# Designing a minibinder against ribosomal protein uL18

This site on bacterial large ribosomal subunit protein uL18 poses a mixed chemical problem: exposed tyrosines and small strand residues lie among positively charged arginines. A binder has to cover nonpolar surface while compensating polar groups for the water they lose.

Target sequence: MRADAKRAARVRRHGRVRKKVSGTADRPRLAVYRSNRHIYAQLVDDGAARTLASASDLALAEGDKKVRAKQVGATLAERARAAGVDRAVFDRGGRLYHGRVKELADGAREGGLHI

Starting binder, 87 residues: EIKELIIIIMPPDMPPEHKKIFEEHVKDEIEEAEESGLPFLILVVRSDGSREARGKGIKSSLLEEAKRVMSGPKKEVIEYLKRLLSQ

In silico complex, binder last:
């Protein structure tokens, strides 16, 4: 099953070259890390190897993963504002599957982060 | 040549219980890059000082350089990242 899912995803992506997205201090890269149970996001200045803000759903009460992902996005936007950041570059390549990553991005936008 | 350059930076203040999320993401990025069939270089910088370079489909001299730099001083890693990103 895992191998079949990987083959299907690969076929969908073979016709595209993934583009490099890089972040800076005034327009950091929104990087999203997810597992089956949790989601974590950060704003990265790539040239300085430095995280400007971060958020995750590990401290949130148990509940719907998509609802938590949206809250993570909102929290990230709040922390970005506190760090003087109002915009980010979101790498949406071929990996943006749907679901929780979309909910996180929506939460960040609703929180005022220009993506 | 490198068609995919992926730089993965671990937040310096990530608590130990969050490290598992980070490691699962690194694994997923490597798997997706291998499945793409495109020449790639993935550079991982962890908050505990450990670093990793993975690549496939690029010149071996490029991959060996990446591995050498990532095993060396932090100052050289930052200079290397800036050089890669300016291209």
């Amino acid at each position: 099953m895992r191998a079949d899912a990987k083959r299907a995803a690969r076929v969908r992506r073979h016709g595209r070259v993934r583009k490099k997205v890089s972040g800076t201090a005034d327009r950091p890269r929104l990087a999203v890390y997810r597992s089956n149970r949790h989601i974590y996001a950060q704003l990265v200045d790539d040239g300085a190897a430095r995280t400007l803000a971060s958020a995750s759903d590990l401290a949130l009460a148990e509940g719907d993963k998509k609802v938590r992902a949206k809250q993570v996005g909102a929290t990230l936007a709040e922390r970005a504002r506190a760090a003087g950041v109002d915009r980010a570059v979101f790498d949406r390549g071929g990996r943006l599957y749907h679901g929780r990553v979309k909910e996180l991005a929506d939460g960040a936008r609703e929180g005022g982060l220009h993506i | 040549e490198i068609k995919e350059l992926i730089i993965i930076i671990m937040p310096p203040d990530m608590p130990p219980e969050h490290k598992k999320i980070f490691e699962e993401h690194v694994k997923d990025e490597i798997e997706e890059a291998e499945e793409s069939g495109l020449p790639f270089l993935i550079l991982v910088v962890r908050s505990d000082g450990s670093r990793e370079a993975r690549g496939k489909g690029i010149k071996s001299s490029l991959l060996e350089e990446a591995k050498r730099v990532m095993s060396g001083p932090k100052k050289e890693v930052i200079e290397y990242l800036k050089r890669l990103l300016s291209q």

All structures and changes in binding here are computed, not measured. Each step applies mutations to the reference, meaning the best design so far. Mutations always belong to the binder and come in groups, so their individual roles are inferences.

## Step 1: I21->Y, K82->Y, L85->R

Placed in the starting design, these mutations shift predicted binding unfavorably. Originally, I21 in binder helix 1 rests against target H38 and L58, while K82 and L85 in helix 3 cover target G47, K20 and D46. The larger replacements may fit poorly, but the variant cannot be placed reliably.

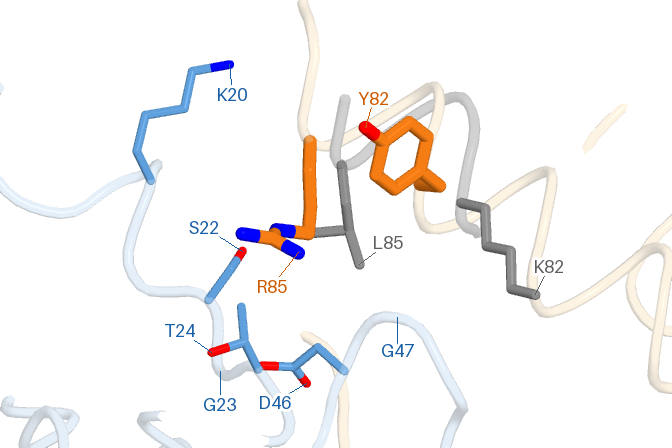
L85->R and K82->Y near target K20, D46 and G47, with old side chains gray, new ones orange and target residues blue. Here and below, any dashes link polar atoms that lie close in one sampled model; the text goes by what most predictions agree on, which may be fewer bonds.

## Step 2: I21->V, E35->T, S36->T

This set is likely a wash and is not kept. The smaller V21 trades target H38 and L58 for S35. Farther along helix 1, position 35 exchanges a glancing contact with target R10 for packing against R7, and position 36 has no steady partner either way.

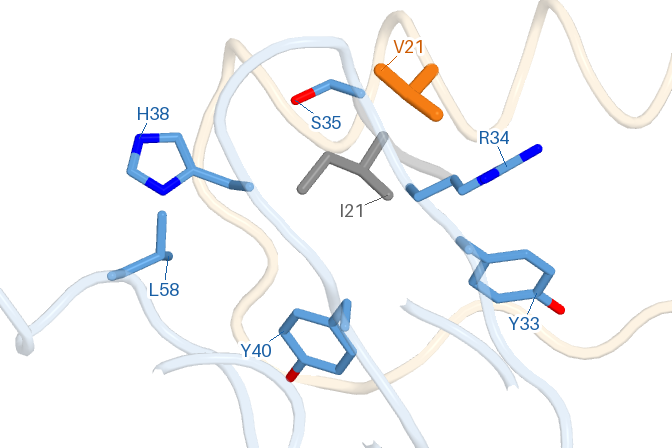
I21->V near target S35, H38 and L58.

## Step 3: E24->V, E35->V, L81->A

Relative to the reference, these mutations are likely very detrimental to binding. Binder E24, E35 and L81 only graze target S35, R10 and the D46/A49 pair, respectively. Such light contacts do not explain the loss, and the variant's placement is uncertain.

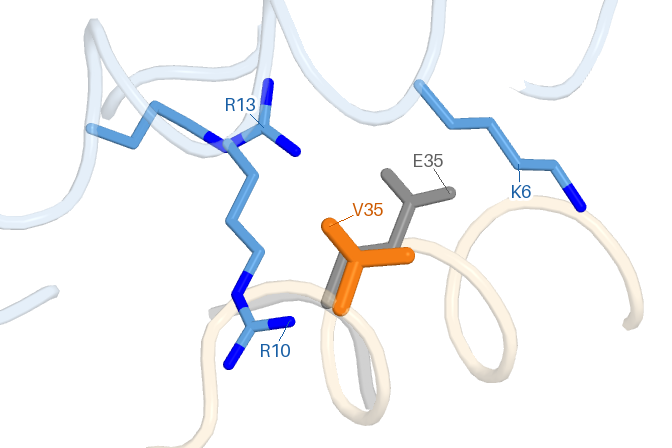
E35->V, overlaid on the reference pose, near target K6, R10 and R13.

## Step 4: H18->Y, I21->R, L85->K

In this variant, the predicted interaction is greatly weakened. H18 in binder helix 1 normally lies against target Y40 and L58 and hydrogen-bonds to S56. No dependable pose emerges, but enlarging it while putting positive charges at two nonpolar contact positions plausibly suits this basic target poorly.

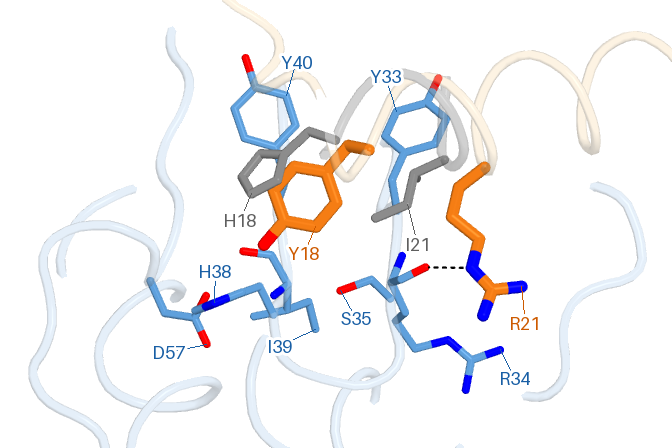
H18->Y and I21->R near target Y33, H38 and Y40.

## Step 5: P11->D, D28->E, E32->P

This variant's computed binding is stronger than the reference's, and all three mutations carry forward. In the binder loop, P11 packed against target Y40, Q42 and T51. D11 retains the Y40 and T51 packing and hydrogen-bonds to target Y40 and S54, whose hydroxyls suit a carboxylate.

Those bonds may explain the gain, since binder E28 loses a faint contact with target R34, and P32 merely brushes target R10 and V11 instead of R18 and R95. The binder also shifts, adding contacts with target L58, H38 and R34.

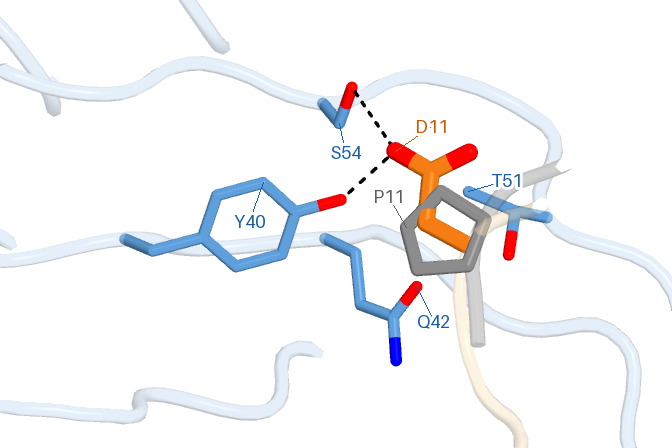
P11->D near target Y40, Q42, T51 and S54.

## Step 6: E29->I, P32->R, L85->V

The model says these mutations weaken the interface severely, leaving its geometry unresolved. In the reference, binder E29 and P32 skim target R95 and R10, respectively, and binder L85 meets target D46. Removing an acid and adding an arginine near target arginines may cause repulsion.

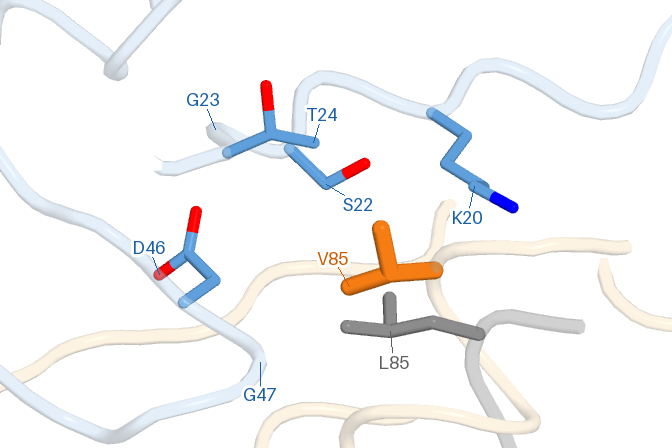
L85->V near target K20, D46 and G47.

## Step 7: E17->K, E29->D, L81->K

Introduced into the reference, this set shifts predicted binding very unfavorably. Binder E17 leans on target L58, while E29 lightly touches target R95 and L81 borders target D46, G47 and A49. The new contacts are unknown, though added positive charge is again a possible cause.

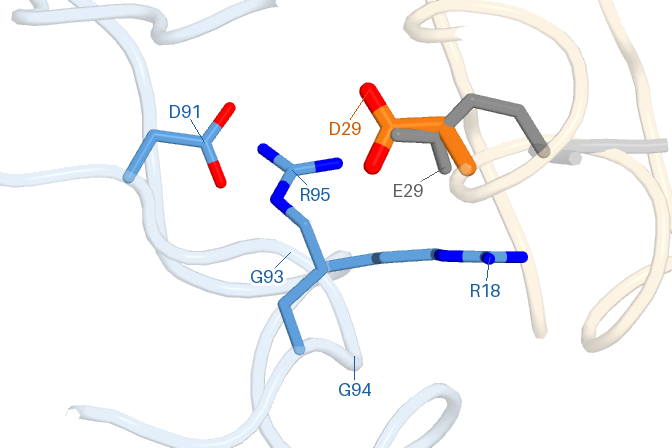
E29->D, overlaid on the reference pose, near target R18 and R95.

## Step 8: I2->E, I9->Y, D11->H

These mutations are likely a major setback. Binder I2 has no lasting contact, but I9 in strand 1 makes backbone hydrogen bonds to target Y33 and Q42 and packs against V44 and A49. Tyrosine may crowd that patch and histidine may disrupt the bonds made by D11, although no trustworthy pose confirms either.

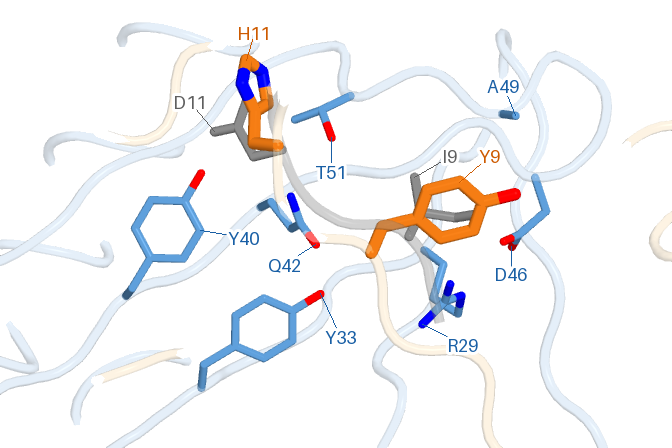
I9->Y and D11->H near target Y33, Y40, Q42 and A49.

## Step 9: M10->P, P12->E, P32->D

Compared with the reference, this combination is likely to harm binding greatly. Binder loop residues M10 and P12 only graze target T51, and binder P32 is similarly peripheral. The variant has no clear placement, and the old contacts do not explain the drop. Proline at position 10 might distort the neighboring backbone.

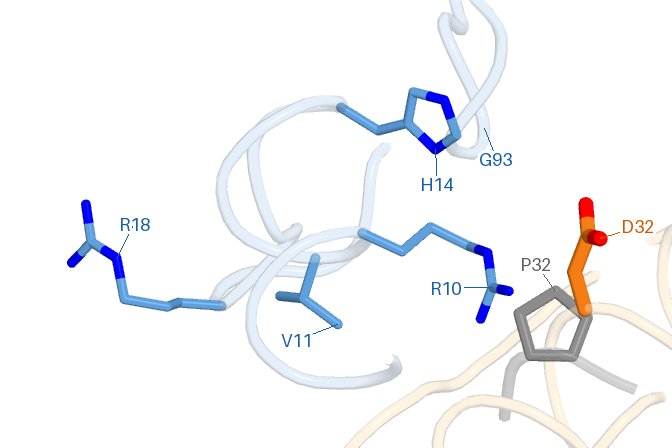
P32->D near target R10, V11, H14 and R18.

## Step 10: E17->V, E29->R, K82->I

In this variant, the modelled interaction is much weaker. The original residues contact target L58, R95 (faintly) and G47, respectively, and their replacements cannot be located with confidence. Reversing the charge beside target R95 is a plausible liability.

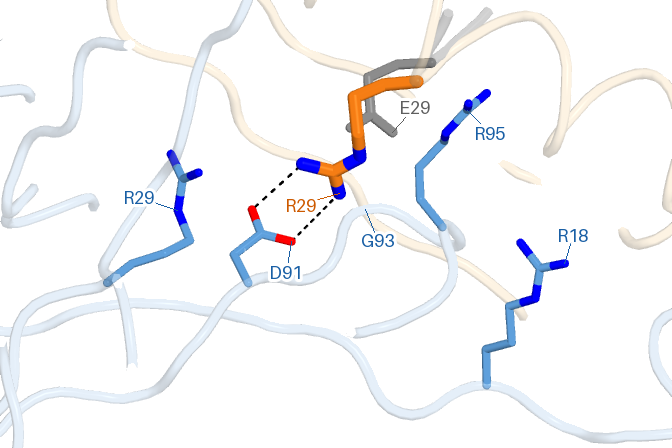
E29->R near target R18, D91 and R95.

## Step 11: M10->F, E17->P, E35->T

Predicted binding for this variant is far weaker than for the reference, with no settled pose. Binder M10 had little contact to lose, but E35 forms a salt bridge with target R7 in the current reference, which threonine cannot replace. Proline may also disturb helix 1 where E17 meets target L58.

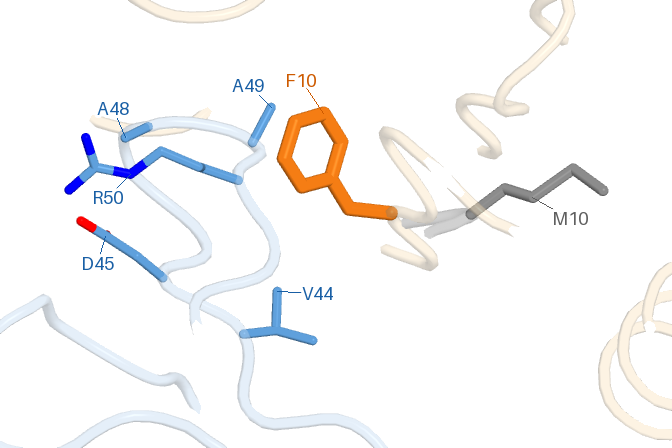
M10->F, overlaid on the reference pose, near target V44, A49 and R50.

## Step 12: I9->P, H18->N, P32->E

The model says these mutations strengthen the interface greatly, and the variant becomes the reference. Binder P9 gives up backbone bonds to target Y33 and Q42 for one to T51, and nestles against V44, A49, R50 and T51. Its compact ring seems suited to this patch. Binder N18 replaces histidine's broad packing with a hydrogen bond to target S56. The restored E32 forms salt bridges with target R18 and R95, where proline had only light contacts nearby.

The binder also repositions: its E4 pairs with target R18, its I7 reaches target D46 and A49, and its D11 releases target Y40. No single mutation can take the credit.

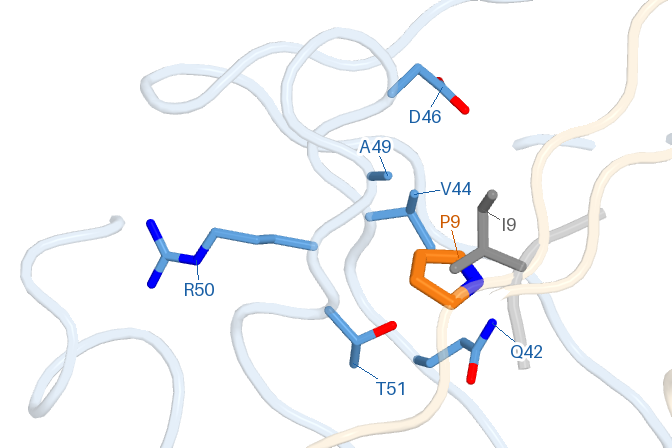
I9->P near target V44, A49, R50 and T51.

## Step 13: I21->V, E35->Y, L38->F

Placed in the new reference, these mutations shift expected binding sharply downward. Binder V21 keeps target Y40 and L58 but loses Y33 and H38. Position 35 remains unengaged, and loop position 38 moves from grazing target G15 to packing against R16 and V17. Binder E24 and E32 lose their bonds to target Y33 and R18, respectively. I21->V was tolerated in step 2, so the changed pose or the accompanying mutations probably matter.

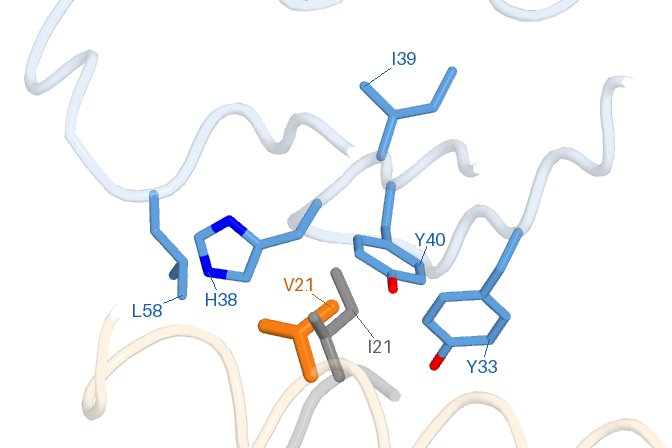
I21->V near target Y33, H38, Y40 and L58.

## Step 14: P9->S, N18->V, E24->L

This set is likely a large setback. Of proline's partners, binder S9 retains only target A49. Binder V18 touches target Y40 instead of bonding to S56, and binder L24 loses target Y33 altogether. The pose shifts, suggesting a cost to making a packing position polar while making hydrogen-bonding positions nonpolar.

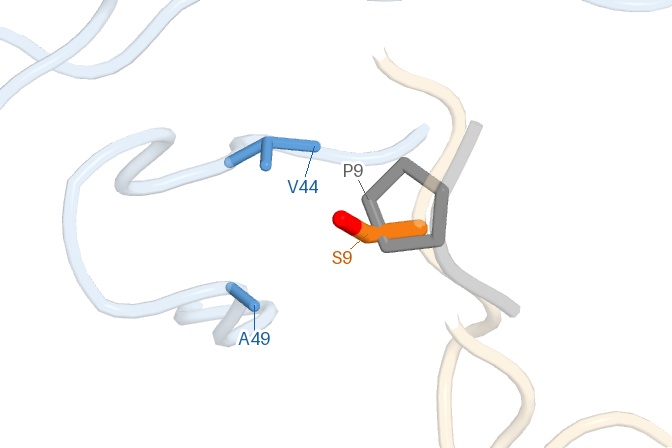
P9->S near target V44 and A49, with the old binder overlaid on the new pose.

## Step 15: E32->W, L81->Y, L85->Y

Relative to the reference, these mutations are likely detrimental to binding. Binder W32 exchanges salt bridges for packing against target H14, G94 and R95 and hydrogen bonds to H14 and the G93 backbone. Binder Y81 loses target A49, Y85 moves from target D46 to S22, and binder E4 loses its salt bridge. The new aromatic contacts apparently fail to repay these losses.

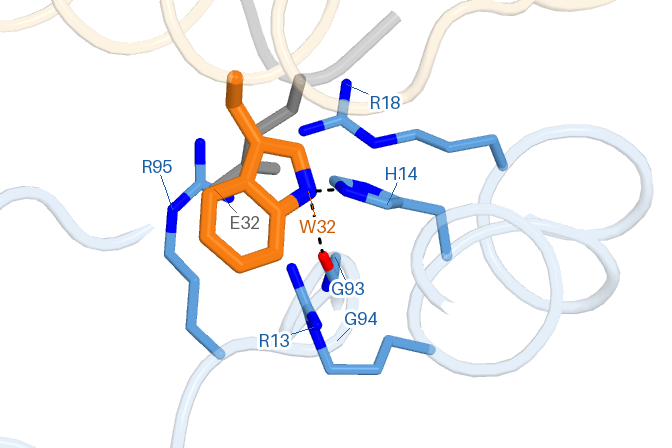
E32->W near target H14, R18, G93 and R95.

## Step 16: E4->W, M10->E, E29->Q

In this variant, the predicted interaction is roughly preserved, and the reference stands. Binder W4 settles against target H14, Q29 has no steady partner, and position 10 still brushes target T51. Target R18 loses its salt bridges to binder positions 4, 29 and 32, but new hydrogen bonds to target Q42 and H14 may compensate.

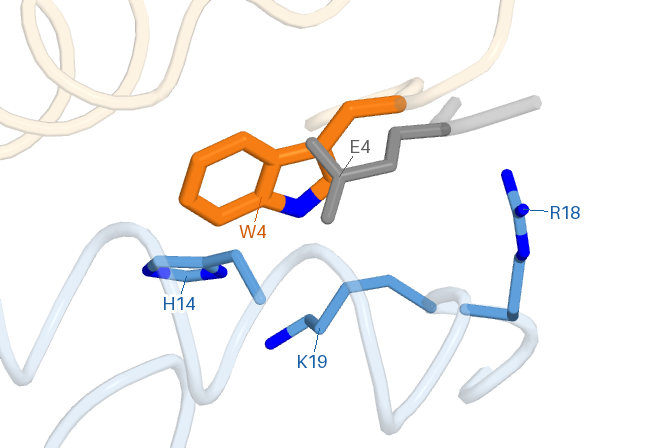
E4->W near target H14, R18 and K19.

## The final design

The best design comes from step 12. It carries I9->P, P11->D, H18->N and D28->E, with position 32 back at glutamate. Its interface is confidently modelled, and its predicted binding is far better than at the start.

Final sequence: EIKELIIIPMDPDMPPENKKIFEEHVKEEIEEAEESGLPFLILVVRSDGSREARGKGIKSSLLEEAKRVMSGPKKEVIEYLKRLLSQ

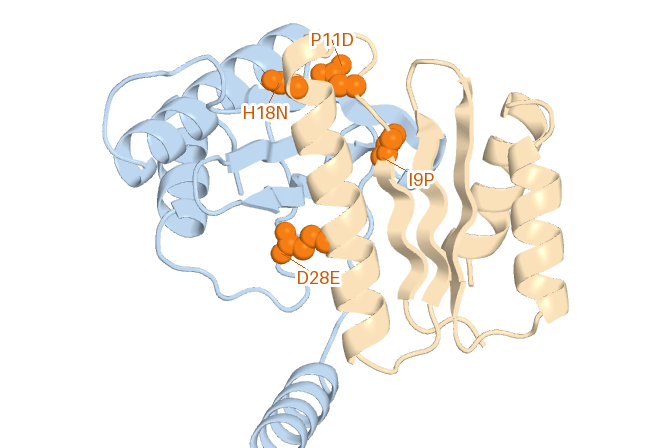
The final complex, with the target pale blue, the binder pale orange and side chains that differ from the start as orange spheres.

## What this target wants from a binder

The predictions favor compact nonpolar residues on binder strand 1, with I7 against target D46 and A49, and P9 against target V44 and A49 through T51. They favor short polar side chains at binder positions 11 and 18, bonding to target S54 and S56. Binder M14, I21, F22 and H25 cover target Y33 and Y40, and binder E24 adds a hydrogen bond to Y33. Leucines at binder positions 81 and 85 meet target A49 and D46.

Glutamates at binder positions 4, 29 and 32 complement the target's R18/R95 patch, although the R18 salt bridges appear replaceable. The predictions disfavor combinations that add positive charge, put tyrosines on the contact face of helix 3, or introduce proline at binder positions 10 or 17.